# Mutating a nanobody against a CoA-binding domain

The nanobody in this study covers a patch of short strands, loops and helical turns on a CoA-binding domain-containing protein from Elusimicrobiaceae. The patch mixes exposed aromatic rings with polar side chains and accessible backbone. All structures and changes in binding described here are predicted, and none is measured.

Target: MYENKTIAVFGVSADPSKYGYKIFKTLLDKGFRVFGINPKGGQVAGQTVFKELAFLPVKPDVAIMVIPPAALEGAVRQCAAAGVKEIWFQPGAQSAQAHEQAVNAGMEAVDSCFMADNGLW

Starting nanobody: QVQLVESGGGLVQAGGSLRLSCTASGYTVSSYLNAWYRQAPGKERELVAAILPDGRTSYADSVKGRFTISRDNTKNTVSLQMDSLKPEDTAVYYCNAYDFPGGGVPGRNFWGQGTQVTVSS

Predicted complex (target, then binder):
């Protein structure tokens, strides 16, 4: 049950056709406490998004990865440093190395669609 | 009611300095994330600098080392010191305040009307 969790979505784009936007916007609309992460920061879906996890005002419980596999190592490192306990690698945002990295850092790692698996679409 | 009023814009020669000020009312500047954005003609509004409630700061790569964001809790103001100005810094600069999301409540952005900065070569 994630309604009392703080969620961070990596790969939040201002482009409404991208999965990062769709996940972020849907979680917002459903009343989740969700923050967006992208390298430029700025504004997405009427929300300030942050350059990295370290700038969030609270520690996220769950991270959702919607970024290219090449960027996953750095993102997992941010999640470990922030004390994230659970990380979901979306389709197209997966690698065996990133999954192992997350597990080795003590996180629960899931290679699956967060929204579909939790009935949130 | 949250209101933000920018001042300090103007025309300046390349290599010069300007200090922008944003006077806030309806909230305490240390309670929200405060930021400066800018928008050049034909371009999207971009994040320039941010200051978190705890005092940590963040800067766009293009201004790092030249611009300094600060706040004065006594005057309820947020400032942007802009040194070593370049023609590329020419834009309308907007003060922004972001009230972070809470349980069931999305974050809210508040904007000033903007102040013009023009840097001539």
């Amino acid at each position: 049950m994630y309604e009392n969790k703080t969620i961070a979505v990596f790969g939040v784009s201002a482009d409404p056709s991208k999965y990062g936007y769709k996940i972020f916007k849907t979680l917002l609309d459903k009343g989740f406490r969700v923050f967006g992460i992208n390298p430029k920061g700025g504004q997405v879906a009427g929300q300030t998004v942050f350059k990295e996890l370290a700038f969030l005002p609270v520690k996220p419980d769950v991270a959702i990865m919607v970024i290219p596999p090449a960027a996953l190592e750095g993102a997992v490192r941010q999640c470990a440093a922030a004390g994230v306990k659970e990380i979901w690698f979306q389709p197209g945002a997966q690698s065996a190395q990133a999954h192992e990295q997350a597990v080795n850092a003590g996180m629960e790692a899931v290679d699956s669609c967060f929204m579909a698996d939790n009935g949130l679409w | 009611q949250v209101q933000l009023v920018e001042s300090g814009g103007g025309l300046v020669q390349a290599g010069g300095s300007l200090r922008l000020s944003c006077t806030a009312s309806g909230y305490t500047v240390s309670s929200y994330l405060n930021a400066w954005y800018r928008q050049a003609p034909g371009k999207e509004r971009e994040l320039v600098a941010a200051i978190l409630p705890d005092g940590r700061t963040s800067y766009a790569d293009s201004v790092k080392g030249r611009f300094t964001i600060s706040r004065d809790n006594t005057k309820n103001t947020v400032s942007l010191q802009m040194d070593s100005l370049k023609p590329e810094d020419t834009a309308v600069y907007y003060c922004n305040a972001y009230d972070f999301p809470g349980g069931g409540v999305p974050g809210r952005n508040f904007w000033g009307q903007g102040t013009q900065v023009t840097v001539s070569s």

Numbering is sequential along each chain and follows no antibody scheme. Residues belong to the binder unless labelled as the target's.

At the outset, CDR2 meets target K51, A54 and F55, while L33 in CDR1 rests on target F50. CDR3 reaches across target R33, F35, Q47, T48 and P57, and the framework covers target G42 and Q43. Each variant is made from, and compared with, the best design so far, called the parent.

## R56S/Y98L/F100L/G107S

When R56S/Y98L/F100L/G107S is applied, binding is predicted to weaken greatly. In the parent, Y98 and F100 both lie against target F50, Y98 and the G107 backbone hydrogen-bond to target Q47, and R56 bonds to the backbone of target A54. The variant has no reliable pose. Losing the aromatic rings is a plausible cause, but no mutation is isolated.

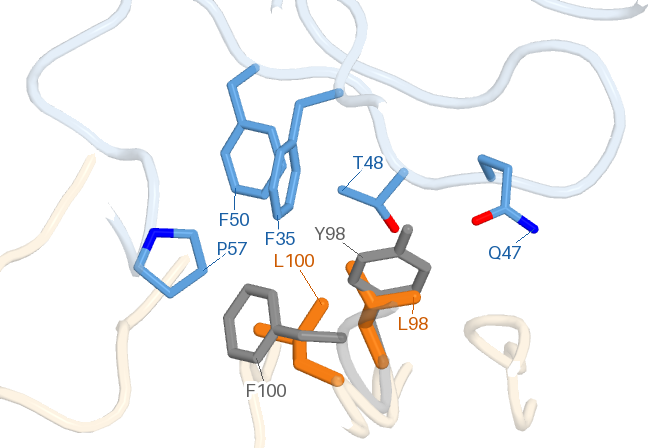
F100L and Y98L are overlaid on the parent's pose near target Q47, T48, F50 and P57, with old side chains gray, new ones orange and target residues blue. Each close-up shows one of several predicted models, with close polar atoms joined by dashes; the description keeps to bonds found in a majority of the models.

## R56M/S58A

Under R56M/S58A, computed binding is far worse. Methionine cannot reproduce the hydrogen bond from R56 to the backbone of target A54, and alanine removes a hydroxyl at the edge of target K51 and F55. Either loss in CDR2 could matter, but the modelled complex is too uncertain to say.

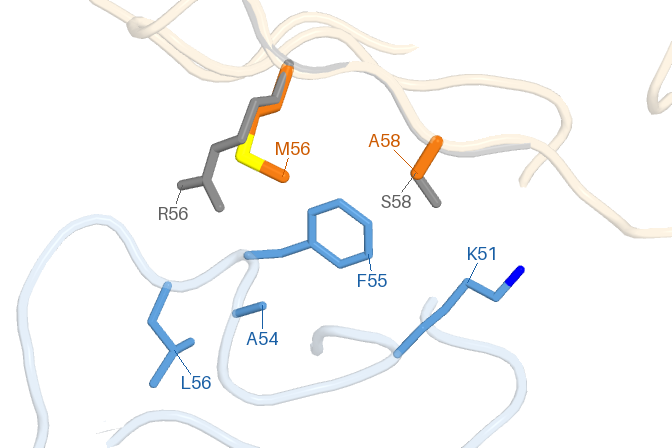
R56M and S58A are overlaid on the parent's pose beside target K51, A54 and F55.

## L33Y/G102Q

L33Y/G102Q appears highly beneficial to predicted binding. Leucine packs only on target F50, whereas tyrosine also reaches target T48, probably because its broad ring covers more of the strand. Position 102 in CDR3 merely grazes target R33 before and after, making tyrosine the likelier contributor. This variant becomes the parent.

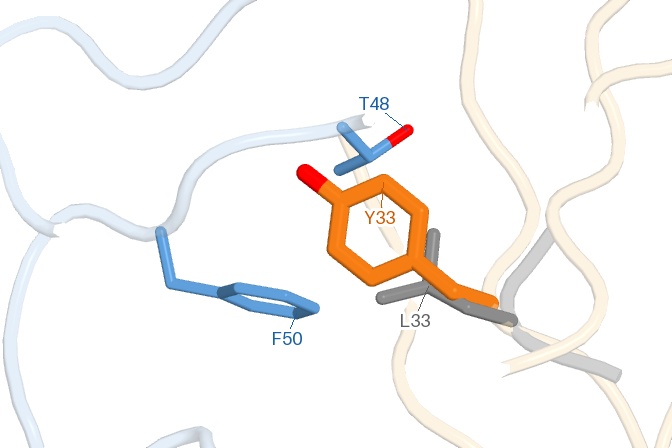
L33Y is shown with target T48 and F50.

## Y33I/F100G/Q102P/G104S

Y33I/F100G/Q102P/G104S leaves the modelled hold on the target much looser. It removes the rings that cover target T48, F50 and P57, and alters CDR3 residues that only skim target G31 and R33. No dependable pose emerges, perhaps because of both lost packing and a reshaped loop.

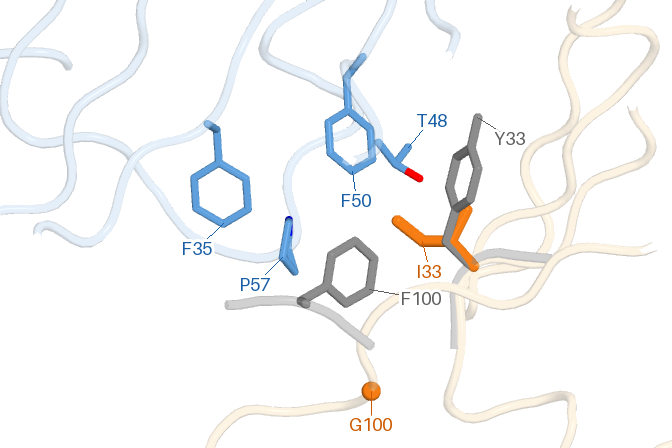
Y33I and F100G are placed on the parent's pose near target F35, T48, F50 and P57.

## G104A/P106A

Swapped into the parent, G104A/P106A boosts predicted binding. G104 only brushes target G31, but A104 makes a backbone hydrogen bond to target R33. Position 106 stays marginal to target Q47.

Nearby, F100 leaves target F50 for target R33, F35 and V58, while P101 gives up its contacts with target R33 and F35. Exchanging glycine and proline for alanine changes the backbone's preferred shapes, which may let CDR3 settle differently. Both mutations are carried forward.

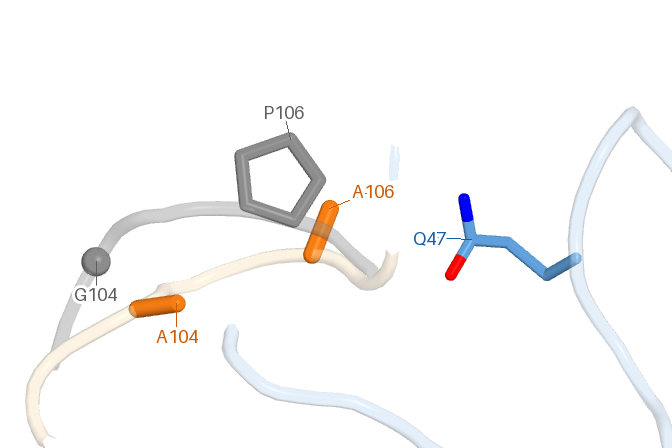
G104A and P106A are shown near target Q47, with the old binder laid onto the new pose.

## S31T/Y32R

For predicted binding, S31T/Y32R is essentially inconsequential. Neither CDR1 position touches the target consistently, before or after, which probably explains why even a new charge is tolerated. The parent is retained.

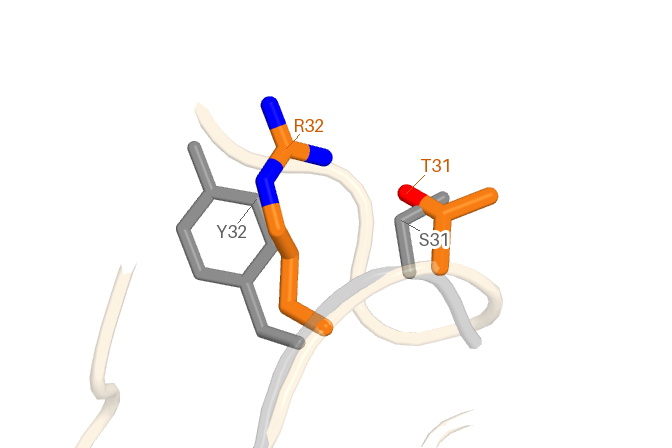
S31T and Y32R are shown with no target residue near enough to draw.

## Y33I/V105T

When Y33I/V105T is applied, the grip on the target is expected to weaken. Isoleucine keeps the contact with target F50 but loses target T48, while position 105 packs on target G31 as either valine or threonine. K64 also comes near the like-charged target K51. The reduced coverage at position 33 seems the likeliest explanation.

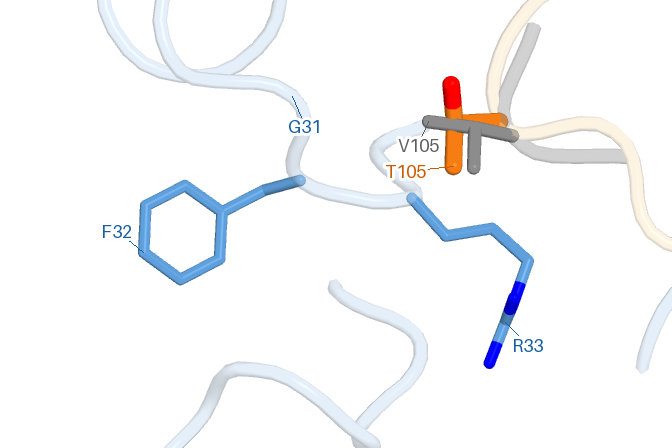
V105T is shown beside target G31, F32 and R33.

## Y32R/L52I/V105T/A106R

Under Y32R/L52I/V105T/A106R, computed binding is better. Where A106 hardly meets target Q47, arginine packs on target L28 and hydrogen-bonds to its backbone. A long side chain with donors at its tip suits such an outlying site, although its contribution is not isolated.

I52 preserves the packing on target F55, T105 touches the loop around target G31 more lightly, and R32 remains off the interface. L47 gains contact with target K51, and R56 loses its bond to target A54. All four mutations pass into the new parent.

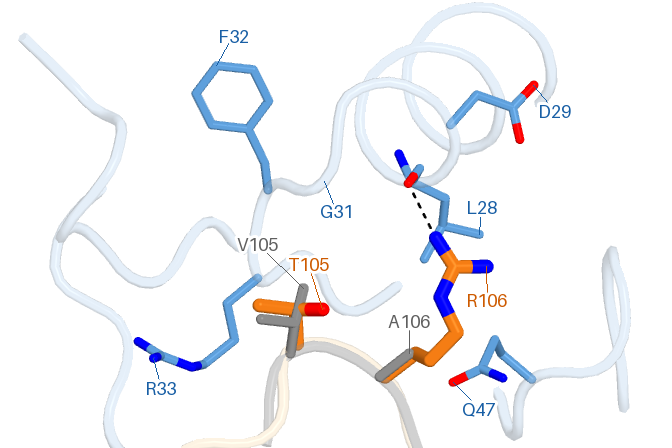
V105T and A106R are shown with target L28, G31, F32, R33 and Q47.

## S58D/T105P

S58D/T105P appears strongly detrimental to modelled binding. Aspartate keeps serine's packing on target F55 and adds a salt bridge to target K51, while proline packs on target G31. However, Y37 loses its backbone bond with target G42, L47 leaves target K51, and F100 leaves target V58. An exposed salt bridge often yields little net energy, and here it may not offset those losses.

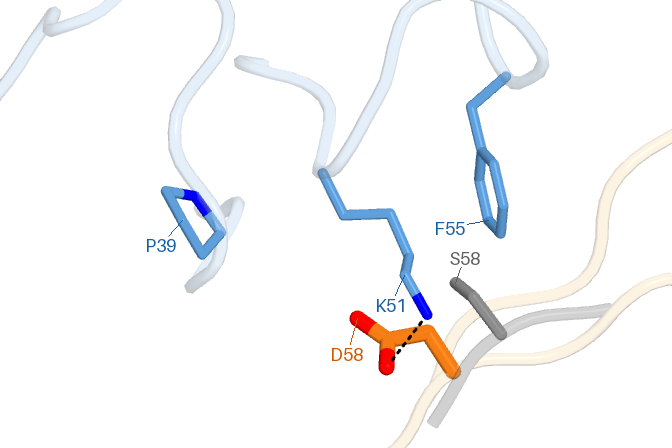
S58D is shown with target P39, K51 and F55.

## Y98R/G107Y

Y98R/G107Y leaves the predicted hold far looser. Arginine replaces the ring lying across target Q47, T48 and F50, and a bulky tyrosine replaces the glycine whose backbone bonds to target Q47. Lost packing and crowding are both plausible, but the variant cannot be positioned with confidence.

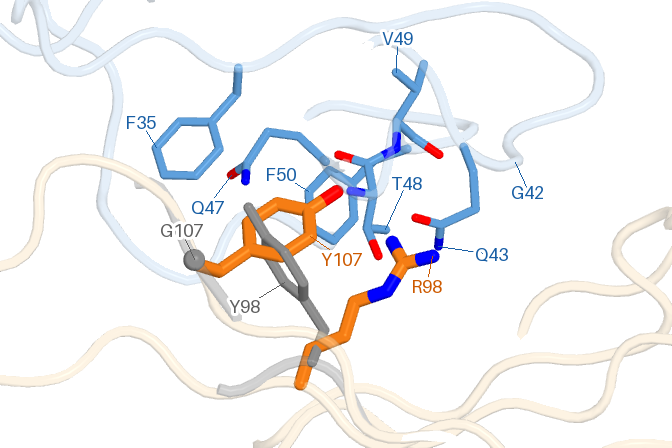
Y98R and G107Y are overlaid on the parent's pose near target Q47, T48 and F50.

## A50Y/I52Y/R56I/N109L

Introduced into the parent, A50Y/I52Y/R56I/N109L severely impairs computed binding. The CDR2 mutations put large rings and a branched side chain around target F55, where they may not fit. Leucine also lacks the amide with which N109 bonds to target Q43, T48 and the G46 backbone. Without a trustworthy pose, these effects cannot be separated.

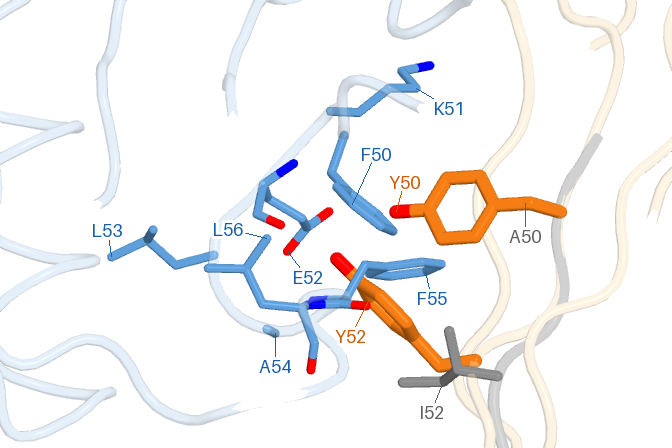
I52Y and A50Y are placed on the parent's pose around target F50, K51 and F55.

## Y33L/S58Y

For predicted binding, Y33L/S58Y is harmful. Y33 by now spans target T48, F50 and F55, but leucine reaches only target F50. Position 58 trades target F55 for target K51. R56 regains its bond to target A54, yet the bonds from Y59 to target K51 and from N109 to target T48 disappear. Again, a smaller residue at position 33 accompanies a poorer result.

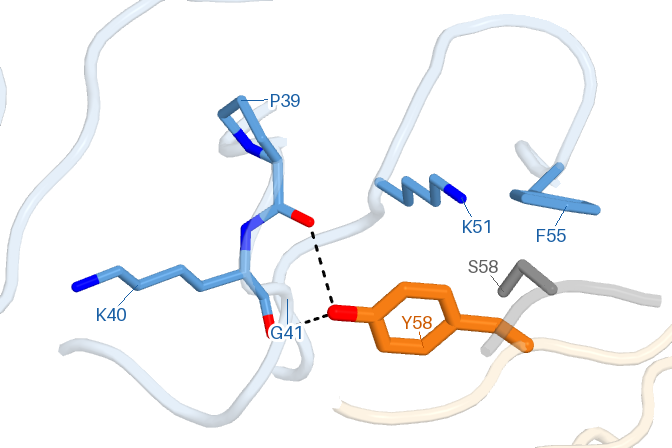
S58Y is shown near target K40, G41, K51 and F55.

## Y98S/N109H

When Y98S/N109H is applied, modelled binding weakens sharply, and no convincing pose remains. Serine is too short to replace Y98 across target Q47, T48 and F50. Histidine can form hydrogen bonds, but its ring may not match the geometry of the N109 amide among target Q43, G46 and T48.

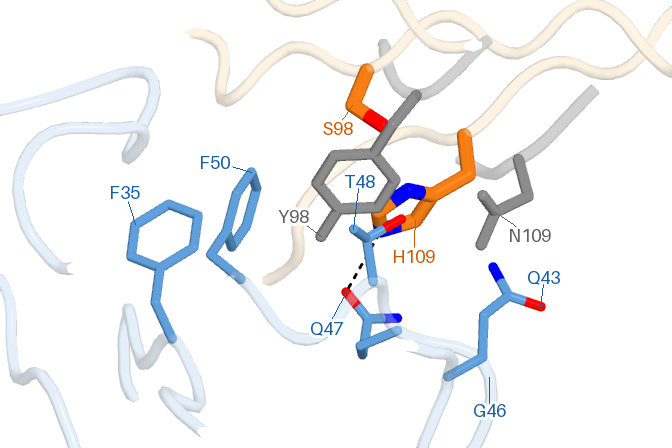
N109H and Y98S are shown with target Q43, G46, Q47, T48 and F50.

## F100G/T105V

Under F100G/T105V, predicted binding is much worse. F100 packs among target R33, F35, P57 and V58, whereas glycine scarcely reaches target F35. P101 moves onto target R33 and F35, but A104 loses its backbone bond and position 105 loses its light contacts. Since earlier parents carry V105, the missing ring is the stronger suspect.

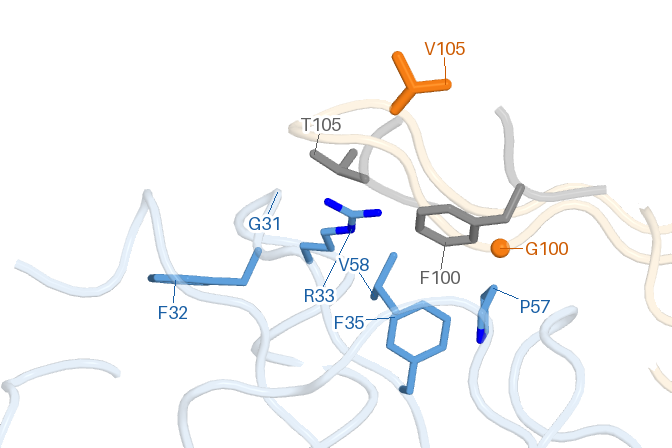
F100G and T105V are shown near target G31, R33, F35, P57 and V58.

## A104V/R106N

A104V/R106N appears detrimental to computed binding. Valine retains the backbone bond to target R33, but the shorter asparagine only skims target L28, losing arginine's packing and hydrogen bond. T105 gains packing on target R33, while Y98 loses its packing on target Q47. The pattern suggests that reach matters at position 106.

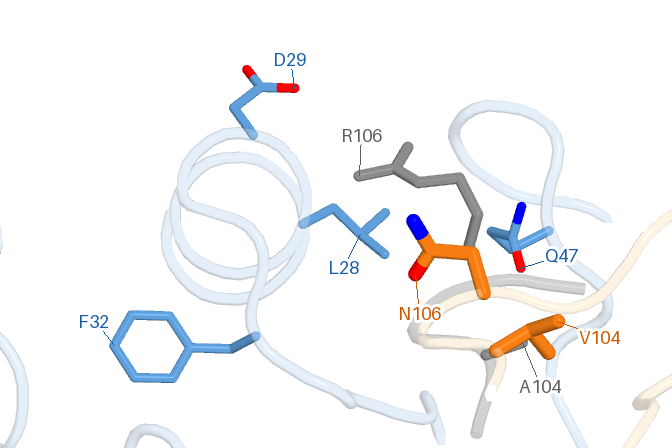
R106N and A104V are shown with target L28, D29, F32 and Q47.

## I52T/S58E/Y59V/Y98L

I52T/S58E/Y59V/Y98L leaves the modelled hold considerably looser. T52 still packs on target F55, and V59 keeps the backbone bond to target K51. E58 forms a salt bridge with that lysine but also approaches the like-charged target E52. L98 covers target T48 and F50 while losing target Q47 entirely. As with S58D/T105P, the salt bridge comes with lost packing from L47 to target K51 and from F100 to target V58.

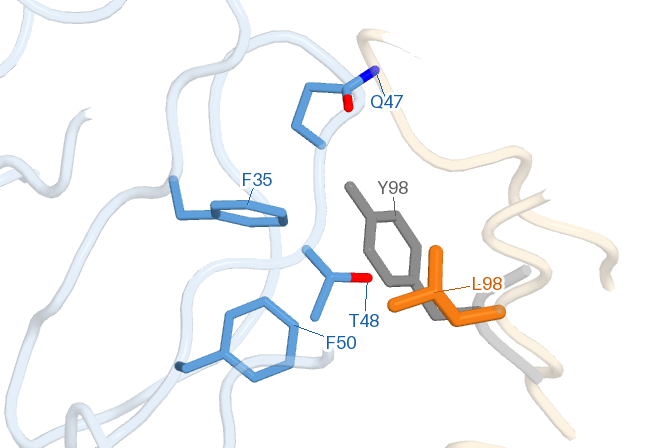
Y98L is shown against target F35, Q47, T48 and F50.

## Y33R/F100V

Placed in the parent, Y33R/F100V greatly impairs predicted binding. A charged side chain replaces the ring on target T48, F50 and F55, and valine offers less surface to target F35, P57 and V58. Both probably fit these largely nonpolar sites poorly, though the pose is unresolved.

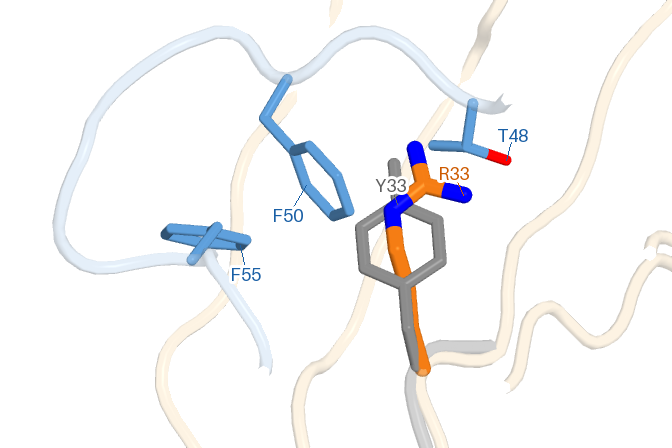
Y33R is overlaid on the parent's pose beside target T48, F50 and F55.

## Y33E/F100L

For computed binding, Y33E/F100L is very harmful, again leaving no credible pose. Glutamate would be costly to bury against target F50 and F55, and leucine lacks the flat face of F100. With either charge faring badly at position 33, lost aromatic packing at one or both sites is a reasonable inference.

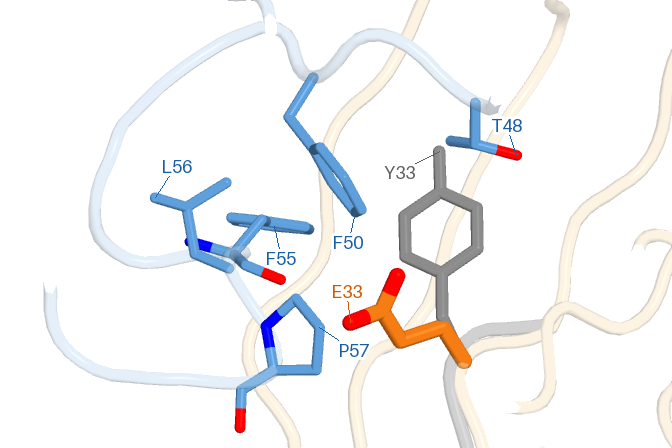
Y33E is overlaid on the parent's pose near target T48, F50, F55 and P57.

## The resulting design

The best design is the one produced by Y32R/L52I/V105T/A106R. Relative to the start it carries Y32R/L33Y/L52I/G102Q/G104A/V105T/P106R, and it is predicted to bind far better, with a confidently modelled interface.

Final nanobody: QVQLVESGGGLVQAGGSLRLSCTASGYTVSSRYNAWYRQAPGKERELVAAIIPDGRTSYADSVKGRFTISRDNTKNTVSLQMDSLKPEDTAVYYCNAYDFPQGATRGRNFWGQGTQVTVSS

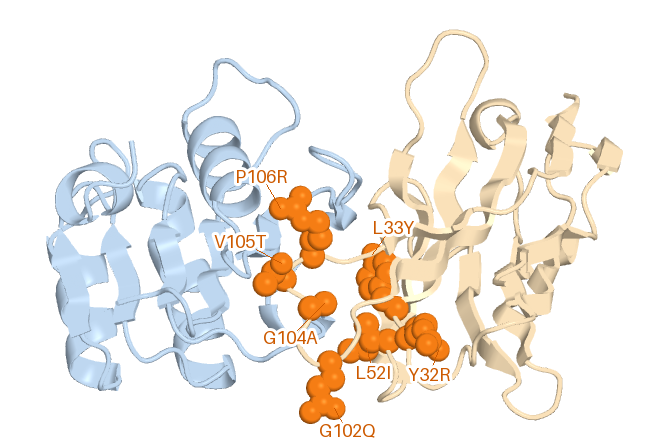
The whole complex shows the target in pale blue, the binder in pale orange and side chains that differ from the start as orange spheres.

## What the target asks of a binder

Although every variant combines mutations, the predictions consistently favor an aromatic core. Y33 spans target T48, F50 and F55, Y98 packs alongside it and bonds to target Q47, and F100 sits among target R33, F35, P57 and V58.

Around this core, they favor keeping precise polar contacts: the N109 amide with target Q43, G46 and T48, framework Y37 with target G42 and Q43, and the backbones of Y59, A104 and G107 with target K51, R33 and Q47, respectively. A long hydrogen-bond donor such as arginine suits position 106, reaching target L28. Beside target F55, the preferred combination is aliphatic I52, long R56 and small S58. Positions 31 and 32 appear tolerant.

The predictions disfavor smaller or charged replacements for the aromatic core, added bulk around target F55 or at G107, and acids at position 58, even when they pair with target K51.